The target is a nucleotidyltransferase domain-containing protein from Desulfurococcaceae, possibly a single domain of it: MLSRNFGKWLSRKLYVLKNWYNIASDVASILKKTIPNIEVYVFGSVIENKVSGASDVDILVVIPEDYDEFKTYLVLSKTLEDELGSTAYIIDLHVIHKSRLTMPPYKWWLKKSRRIL

The starting binder is a nanobody, numbered sequentially along the chain: QVQLVESGGGLVQAGGSLRLSCAASGRTSSIKIIGWFRQAPGKEREIVGAITWKDGITYYADSVRGRVTISRDYAQNTVYLQMNSLKPEDTAVYYCAALVRRGFRGVFEPEGYDYWGQGTQVTVSS

The predicted pose of the binder on its target:
């Protein structure tokens, strides 16, 4: 029972990680309906082809300066959970203002990222 | 399977400053949010502030806004609560708590958090 549930979850997670571009595109579509004028990037192990069972899909969302980063992080995280169910748990969401893109660690992550939106 | 240990509490005069520490161990990569709570005698636990584990984005309750700063030390898996301009009303047991699950319900409430430290007493004398 327990190992079967773990196996189903692991299979789902690996599918999402292998199909990260499609999943990130779906995420971007969902989030842009909630907050206007966002940028969306994917970075991390999926971009570097270093995926393991411990990996997540790292998604960076750049929001307008007039939106609070903390409250928006909560809203977007809830939105993803509502729309994607348990698949949202594979996504590691980062919500920041554009001014942070020129600062570490985002400055470094962007060099090895893919822009989705 | 996250353990949290608070330290740095003590007695301080009104107007003074104090820095509390919350050392995290165990499966710290699972942490999404660290919250700081306090419980004054005869009162319920209330949020002081919170920080997102990976990005360091902070929230502060209105009652402490402008007097409190939360930060994270990446090297030590430690979150800090710096409190300035302390008032007798800040006297309480201070707790750190970790939210590891994805359902971000009750982030501002104690019930939203999965793991808790034992607390550290802060006493502000007039």
């Amino acid at each position: 029972m327990l190992s079967r549930n773990f196996g189903k979850w692991l299979s789902r997670k690996l599918y999402v990680l292998k199909n990260w571009y499609n999943i990130a595109s779906d995420v971007a579509s969902i989030l842009k309906k909630t907050i206007p004028n966002i940028e969306v990037y994917v970075f991390g192990s999926v971009i570097e082809n270093k995926v393991s069972g411990a990996s997540d899909v790292d998604i960076l969302v750049v929001i307008p300066e007039d939106y609070d980063e903390f409250k928006t992080y909560l809203v977007l995280s809830k939105t993803l959970e509502d729309e994607l169910g348990s698949t949202a748990y594979i996504i590691d969401l980062h919500v920041i203002h554009k001014s942070r893109l020129t600062m570490p660690p985002y400055k470094w992550w962007l060099k090895k990222s893919r822009r989705i939106l | 399977q996250v353990q949290l240990v608070e330290s740095g509490g003590g007695l301080v005069q009104a107007g003074g400053s104090l820095r509390l520490s919350c050392a995290a161990s165990g499966r710290t990569s699972s942490i999404k949010i660290i919250g700081w709570f306090r419980q004054a005698p005869g009162k319920e636990r209330e949020i002081v502030g919170a920080i997102t584990w990976k990005d360091g984005i902070t929230y502060y309750a209105d009652s402490v806004r402008g007097r409190v700063t939360i930060s994270r030390d990446y090297a030590q898996n430690t979150v800090y609560l710096q409190m300035n301009s302390l008032k007798p009303e800040d006297t309480a047991v201070y707790y750190c708590a970790a939210l590891v699950r994805r359902g971000f319900r009750g982030v501002f409430e104690p019930e939203g958090y999965d793991y808790w430290g034992q607390g550290t007493q802060v006493t502000v004398s007039s």

All structures and binding effects described here are computed predictions, not measurements.

The first candidate is I33T+F104L. In the starting binder, I33 in CDR1 grazes target Y73 and L74, and F104 in CDR3 rests against target Y73 and S77. The pair is predicted to destabilize the complex severely. No reliable binding pose emerges. Both edits trim hydrophobic bulk near the same target helix, which may explain the loss, but neither can be blamed alone. The starting design is kept.

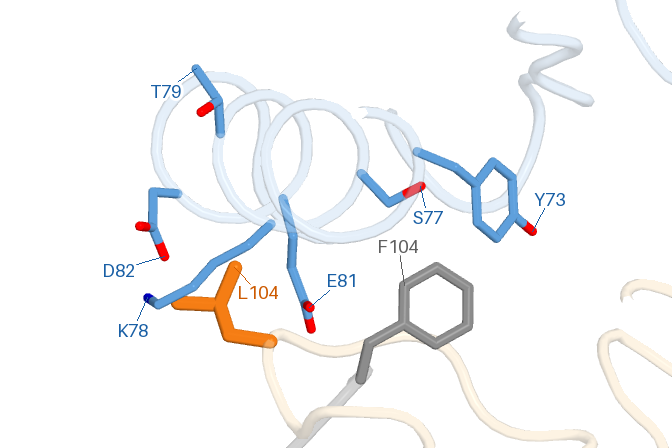
F104L is overlaid on the earlier pose near target Y73, S77 and K78, with the old side chain gray, the new one orange and target residues blue. Here and below, any dashes link polar atoms that lie close in one sampled model; the text counts only contacts that most of the models share.

Next is T58M, at a CDR2 position where the threonine only brushes target F70. The candidate underperforms in silico and is set aside. Methionine makes the same marginal contact, so the contacts do not explain the decline.

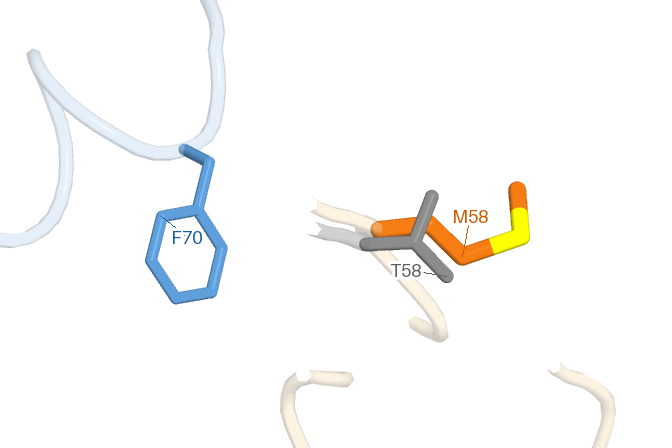
T58M is shown beside target F70.

D55I replaces a CDR2 aspartate that lies against target H94, hydrogen-bonds to target H94 and Y106, and makes a backbone hydrogen bond to target R100. The edit is predicted to be highly damaging. The binder can no longer be placed with confidence. An isoleucine side chain cannot form hydrogen bonds, and its branched hydrocarbon probably fits poorly among these polar groups. D55 stays.

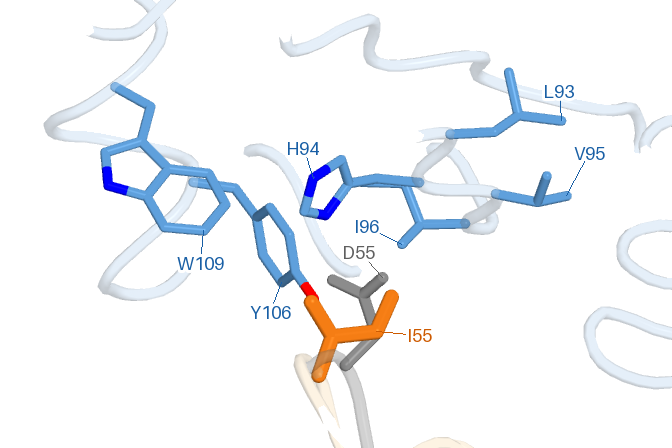
D55I is shown with target H94, Y106 and W109.

T58A+R102Q edits two loops. Binder T58 skims target F70, while R102 in CDR3 leans on target Y89 and hydrogen-bonds to its backbone. The combination is predicted to stabilize the complex and becomes the best design so far. A58 still skims F70, and Q102 stays against Y89 without the hydrogen bond. Binder D55 also loses its backbone bond to target R100. These contacts do not account for the gain, and either edit could be responsible.

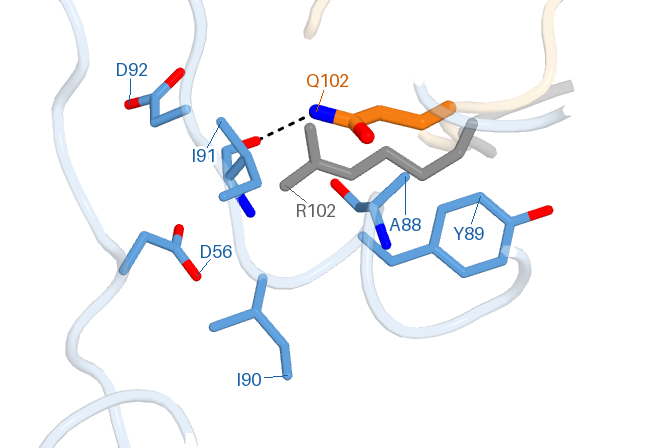
R102Q is shown near target D56, Y89 and D92.

From this new base, A58T+F108L restores threonine where A58 lightly touches target F70, and replaces a CDR3 ring that sits against target F70 and L74. The candidate underperforms by a wide margin in silico, and neither edit is kept. T58 remains peripheral, and L108 has no lasting contact with the target. New salt bridges from binder K32 to target D56 and D92 do not make up the difference. Lost aromatic packing is a plausible cause, although the reversion at 58 may contribute.

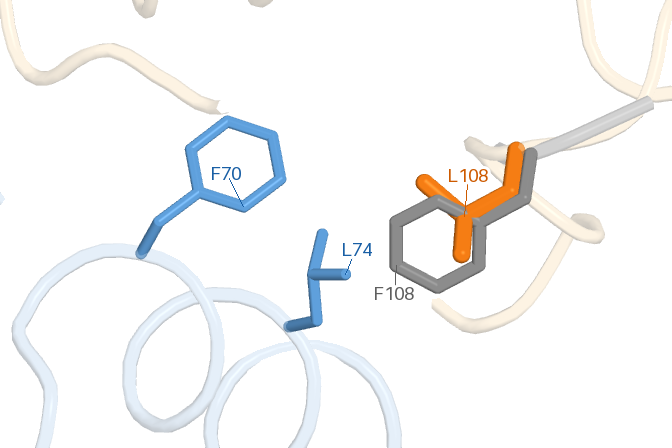
F108L is shown with target F70 and L74.

D55Q exchanges the aspartate, still hydrogen-bonded to target H94 and Y106, for a longer, neutral amide. This is predicted to destabilize the complex and is not adopted. Q55 contacts target Y73 and H94 and hydrogen-bonds to target D92. Meanwhile, binder K54 gives up its salt bridge to D92 for one to target D56, and binder I33 comes off Y73. The extra reach appears to disturb neighbouring interactions, so polarity alone may not be enough here.

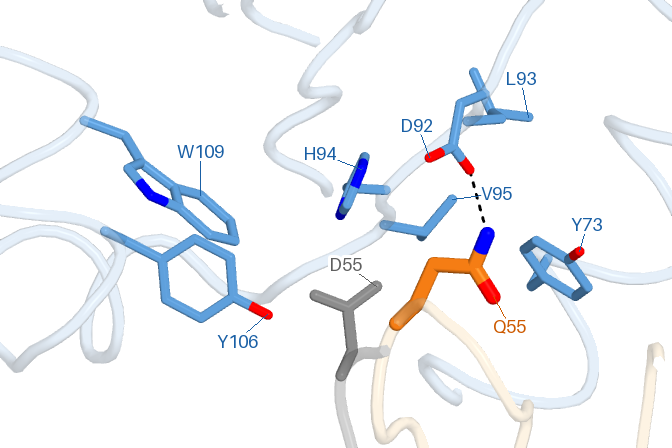
D55Q is shown among target Y73, D92, H94 and Y106.

D55S+A58P changes the same aspartate beside target H94 and Y106, together with the alanine at the edge of target F70. The pair is predicted to be advantageous, and both edits are carried forward. S55 makes a backbone hydrogen bond to Y106, while P58 hardly meets F70. Binder K32 gains a salt bridge to target D92, and binder K54 gains one to target D58, along with contact with target W109. A small polar residue may suit position 55, and proline may stiffen the end of CDR2, but the two effects are not separated.

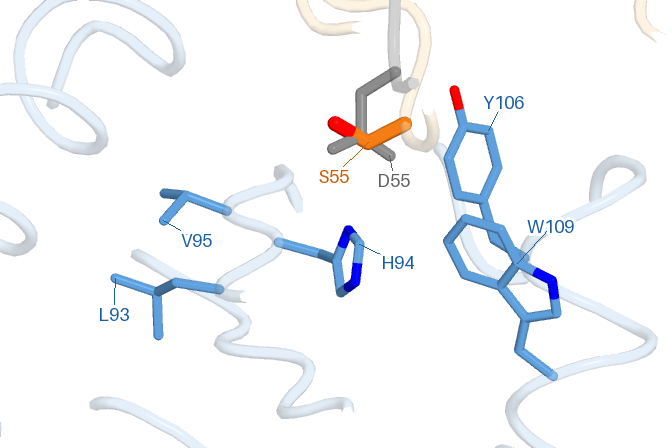
D55S is shown next to target H94, Y106 and W109.

K54E+I57L falls entirely within CDR2. K54 pairs with target D58 and lies along target H94 and W109, while I57 nestles among target E69, F70, I96 and R100. The edits are predicted to be severely damaging and are discarded. No dependable pose is found. Glutamate brings a negative charge toward target D58 and D92, making repulsion a likely cause, though the altered branching at 57 could also matter.

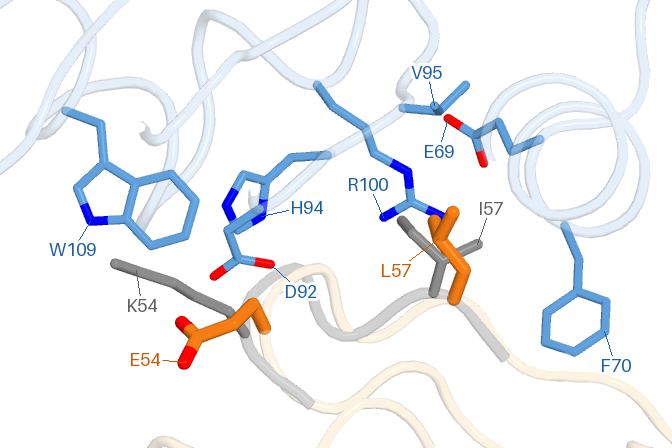
K54E and I57L are shown with target E69, F70, D92, H94 and R100.

In K32R+F104L, the original CDR1 lysine forms salt bridges with target D56 and D92, and the phenylalanine contacts target L74 and K78. The pair is predicted to be tolerated, with no clear change, so the best design so far stands. R32 only grazes target D56 and Y89, while L104 settles against target Y73 and L74. Neither the K32 salt bridges nor a ring at 104 seems essential here. That casts suspicion on I33T in the first candidate, although the backgrounds differ.

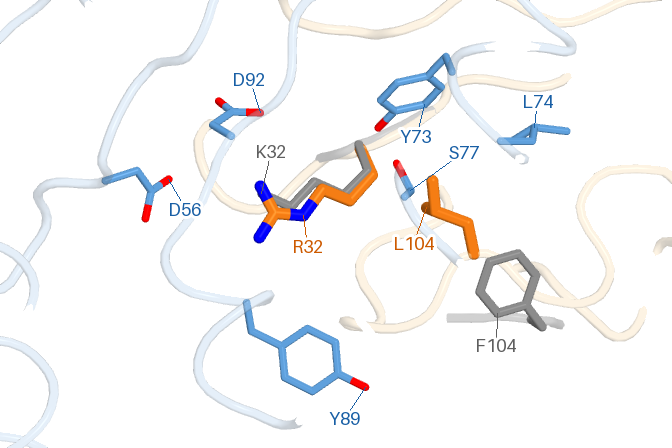
K32R and F104L are shown near target D56, Y73, L74 and Y89, with the old binder overlaid on the new pose.

K32G+F104Y removes the side chain that pairs with target D56 and D92, and adds a hydroxyl to the ring beside target L74 and K78. This candidate underperforms in silico and is dropped. G32 scarcely reaches target Y73, and Y104 lies against target L74 and S77. Binder K54 loses its contacts with target D58 and W109. Glycine may loosen CDR1, or tyrosine may shift the fit along the helix.

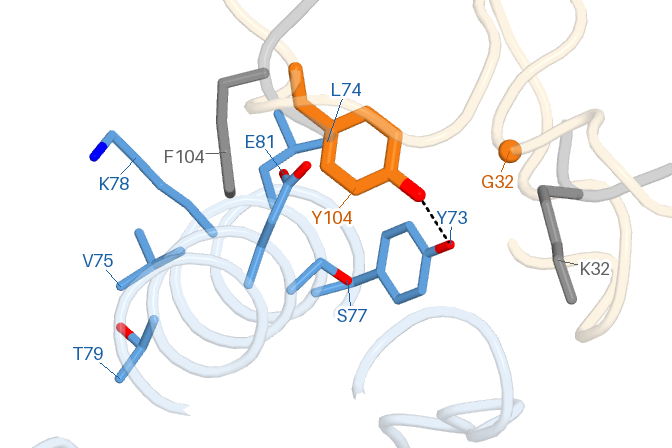
K32G and F104Y are shown with target Y73, L74, S77 and K78.

F104W+V107M enlarges two CDR3 residues, F104 against target L74 and K78, and V107 against target F70. The combination is predicted to destabilize the complex greatly and is not kept. W104 contacts target L74 and S77, and M107 spans F70 and L74, but binder A50 loses its hold on F70. The added bulk may prop the binder away from this hydrophobic patch, even though both new side chains reach the target.

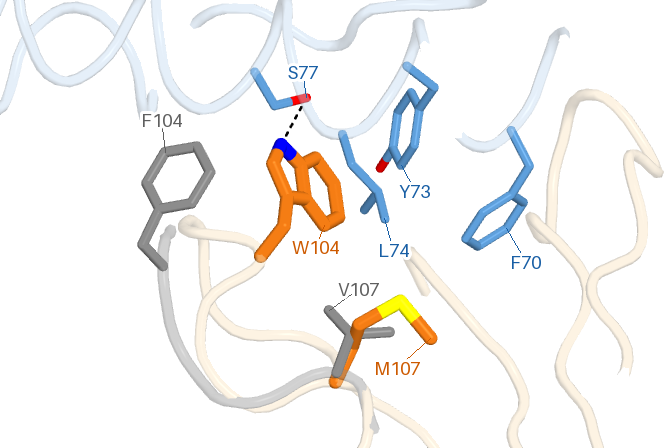
F104W and V107M are shown by target F70, Y73, L74 and S77, with the old binder overlaid on the new pose.

G56H adds a side chain to a CDR2 glycine that just brushes target Y106. In silico, it underperforms badly. H56 finds no stable partner, binder S55 loses its backbone bond to Y106, and binder K54 trades contact with target W109 for target D92. Glycine probably permits a loop shape that histidine cannot easily adopt, so it can matter while hardly touching the target. G56 is retained.

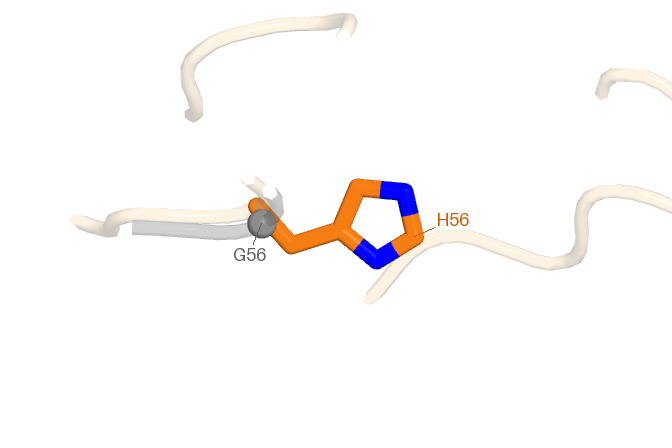
G56H is shown with no target residue close enough to be drawn.

I57S puts a small hydroxyl-bearing residue in place of the isoleucine lying among target E69, F70, I96 and R100. The edit is predicted to stabilize the complex, and this candidate becomes the best design so far. S57 stays against E69 and hydrogen-bonds to both E69 and R100, suggesting that these charged residues are better served by a compact polar partner. Binder S55 now meets target H94 and switches its backbone bond from target Y106 to R100. Binder K54 leaves target D58 and W109, while Y74 in the binder's framework reaches W109.

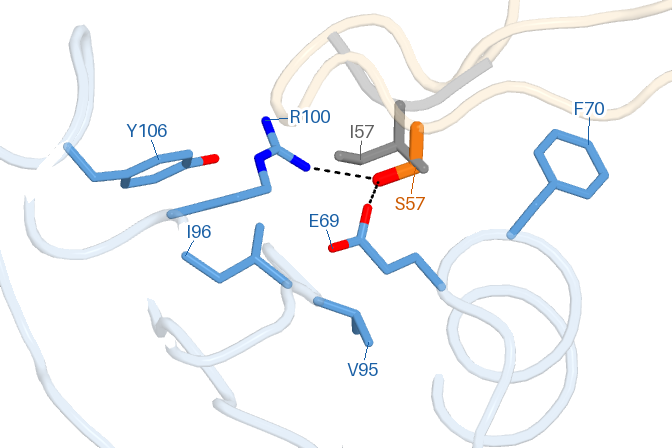
I57S is shown with target E69, F70, I96 and R100.

T52E+V107P alters T52 in CDR2, which sits against target F70 and Y73, and V107 in CDR3, now against target F70 and L74. The pair is predicted to be very damaging and is rejected. No trustworthy pose results. A carboxylate is probably costly to bury against aromatic rings, and proline may distort CDR3. Either could be sufficient.

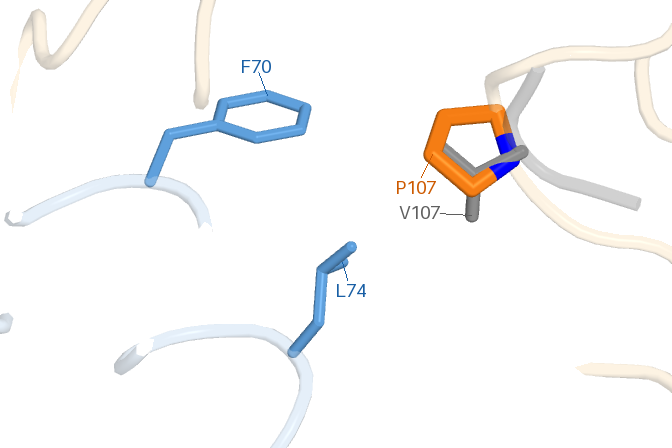
V107P is overlaid on the earlier pose beside target F70 and L74.

S57Y replaces the serine that hydrogen-bonds to target E69 and R100. It is predicted to destabilize the complex sharply, so S57 stays. The binder has no convincing placement on the target. Tyrosine keeps a hydroxyl but carries it at the far end of a large ring, which probably overshoots both partners and crowds the site.

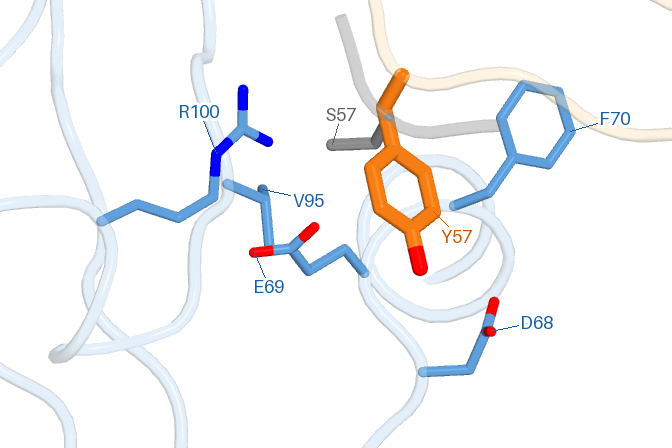
S57Y is shown near target E69, F70 and R100.

K32F+K54D removes two binder lysines. At this stage K32 only skims target Y73 and D92, whereas K54 forms a salt bridge with D92 and rests on target H94. The candidate underperforms heavily in silico and is discarded. Its pose cannot be assigned reliably. As with K54E, an acid at 54 would face target aspartates, which suggests repulsion, although neither charge reversal is tested alone.

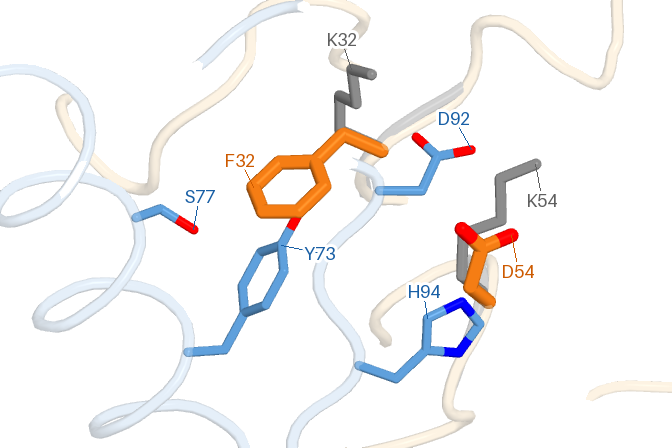
K32F and K54D are overlaid on the earlier pose with target Y73, S77, D92 and H94.

In S55R+R105G, the original serine touches target H94 and bonds through its backbone to target R100, while the CDR3 arginine has no persistent target contact. The edits are predicted to be strongly damaging and are not carried forward. No credible pose appears. Arginine is probably too large for position 55, in line with isoleucine and glutamine there, though glycine at 105 could also unsettle CDR3.

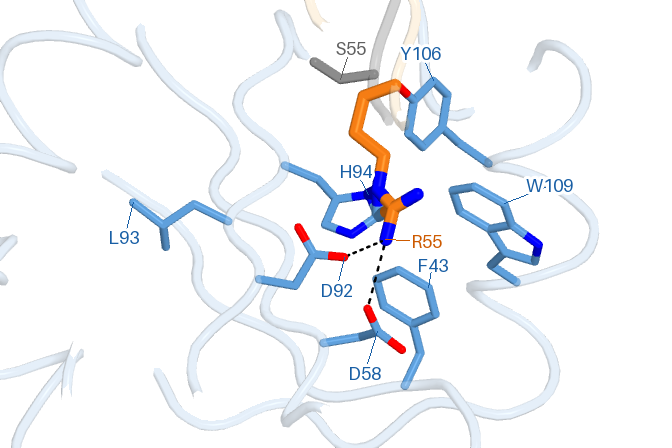
S55R is shown among target D92, H94, Y106 and W109.

Y59R+F104M replaces two aromatic residues, Y59 in CDR2 against target F70, and F104 against target Y73, L74 and S77. The pair is predicted to destabilize the complex substantially, leaving the best design so far unchanged. R59 still meets F70 but brings its positive charge close to target K71, and M104 makes no consistent contact. Binder F108 comes off F70 and L74, and binder Q102 leaves target Y89, while binder K32 picks up target Y73, S77 and E81. Repulsion and lost ring packing may both help displace CDR3.

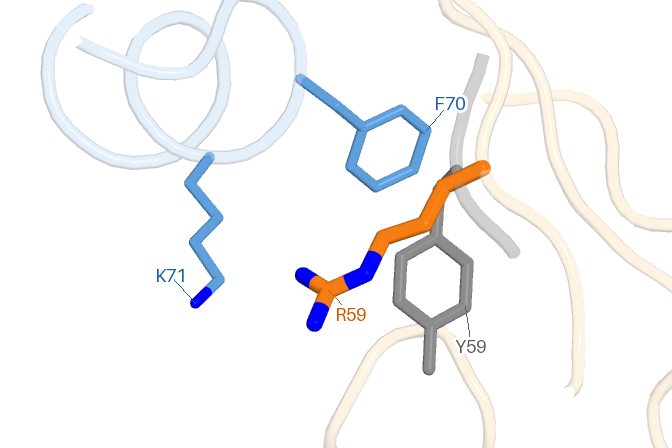
Y59R is shown beside target F70 and K71.

The best design overall is the I57S candidate, which carries D55S+I57S+T58P+R102Q relative to the start. It far outperforms the starting design in silico, and its interface is predicted with confidence.

Its sequence is: QVQLVESGGGLVQAGGSLRLSCAASGRTSSIKIIGWFRQAPGKEREIVGAITWKSGSPYYADSVRGRVTISRDYAQNTVYLQMNSLKPEDTAVYYCAALVRQGFRGVFEPEGYDYWGQGTQVTVSS

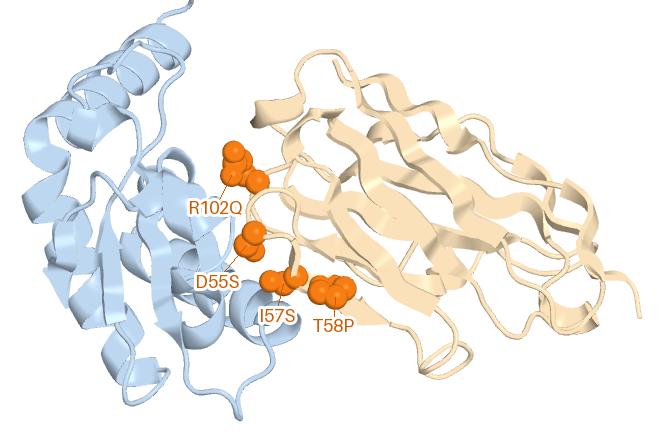
The whole final complex is shown with the target pale blue, the binder pale orange and the side chains that differ from the start as orange spheres.

The predictions favor a binder that covers the target's helical patch of F70, Y73 and L74 with closely fitting, uncharged side chains. Binder I33, A50, T52, Y59, F104, V107 and F108 provide that cover. The rings at 59 and 108 appear worth keeping, while 104 accepts leucine in one combination. Candidates that add charge or much bulk here fare poorly, though all carry paired edits. Additional contacts join binder Q102 to target Y89, and binder Y74 to target P105 and W109.

At the neighbouring polar surface, the predictions favor a positive residue at binder 54 to pair with target D92, a small polar residue at 55 beside target H94, and glycine at 56. Serine at binder 57, bridging target E69 and R100, is the only improvement traced to a single edit. Proline at 58 and glutamine at 102 belong to favorable pairs, but their individual value is unresolved. The computed outcomes argue against an acid at 54, larger side chains at 55 or 56, a bulky ring at 57 and methionine at 58.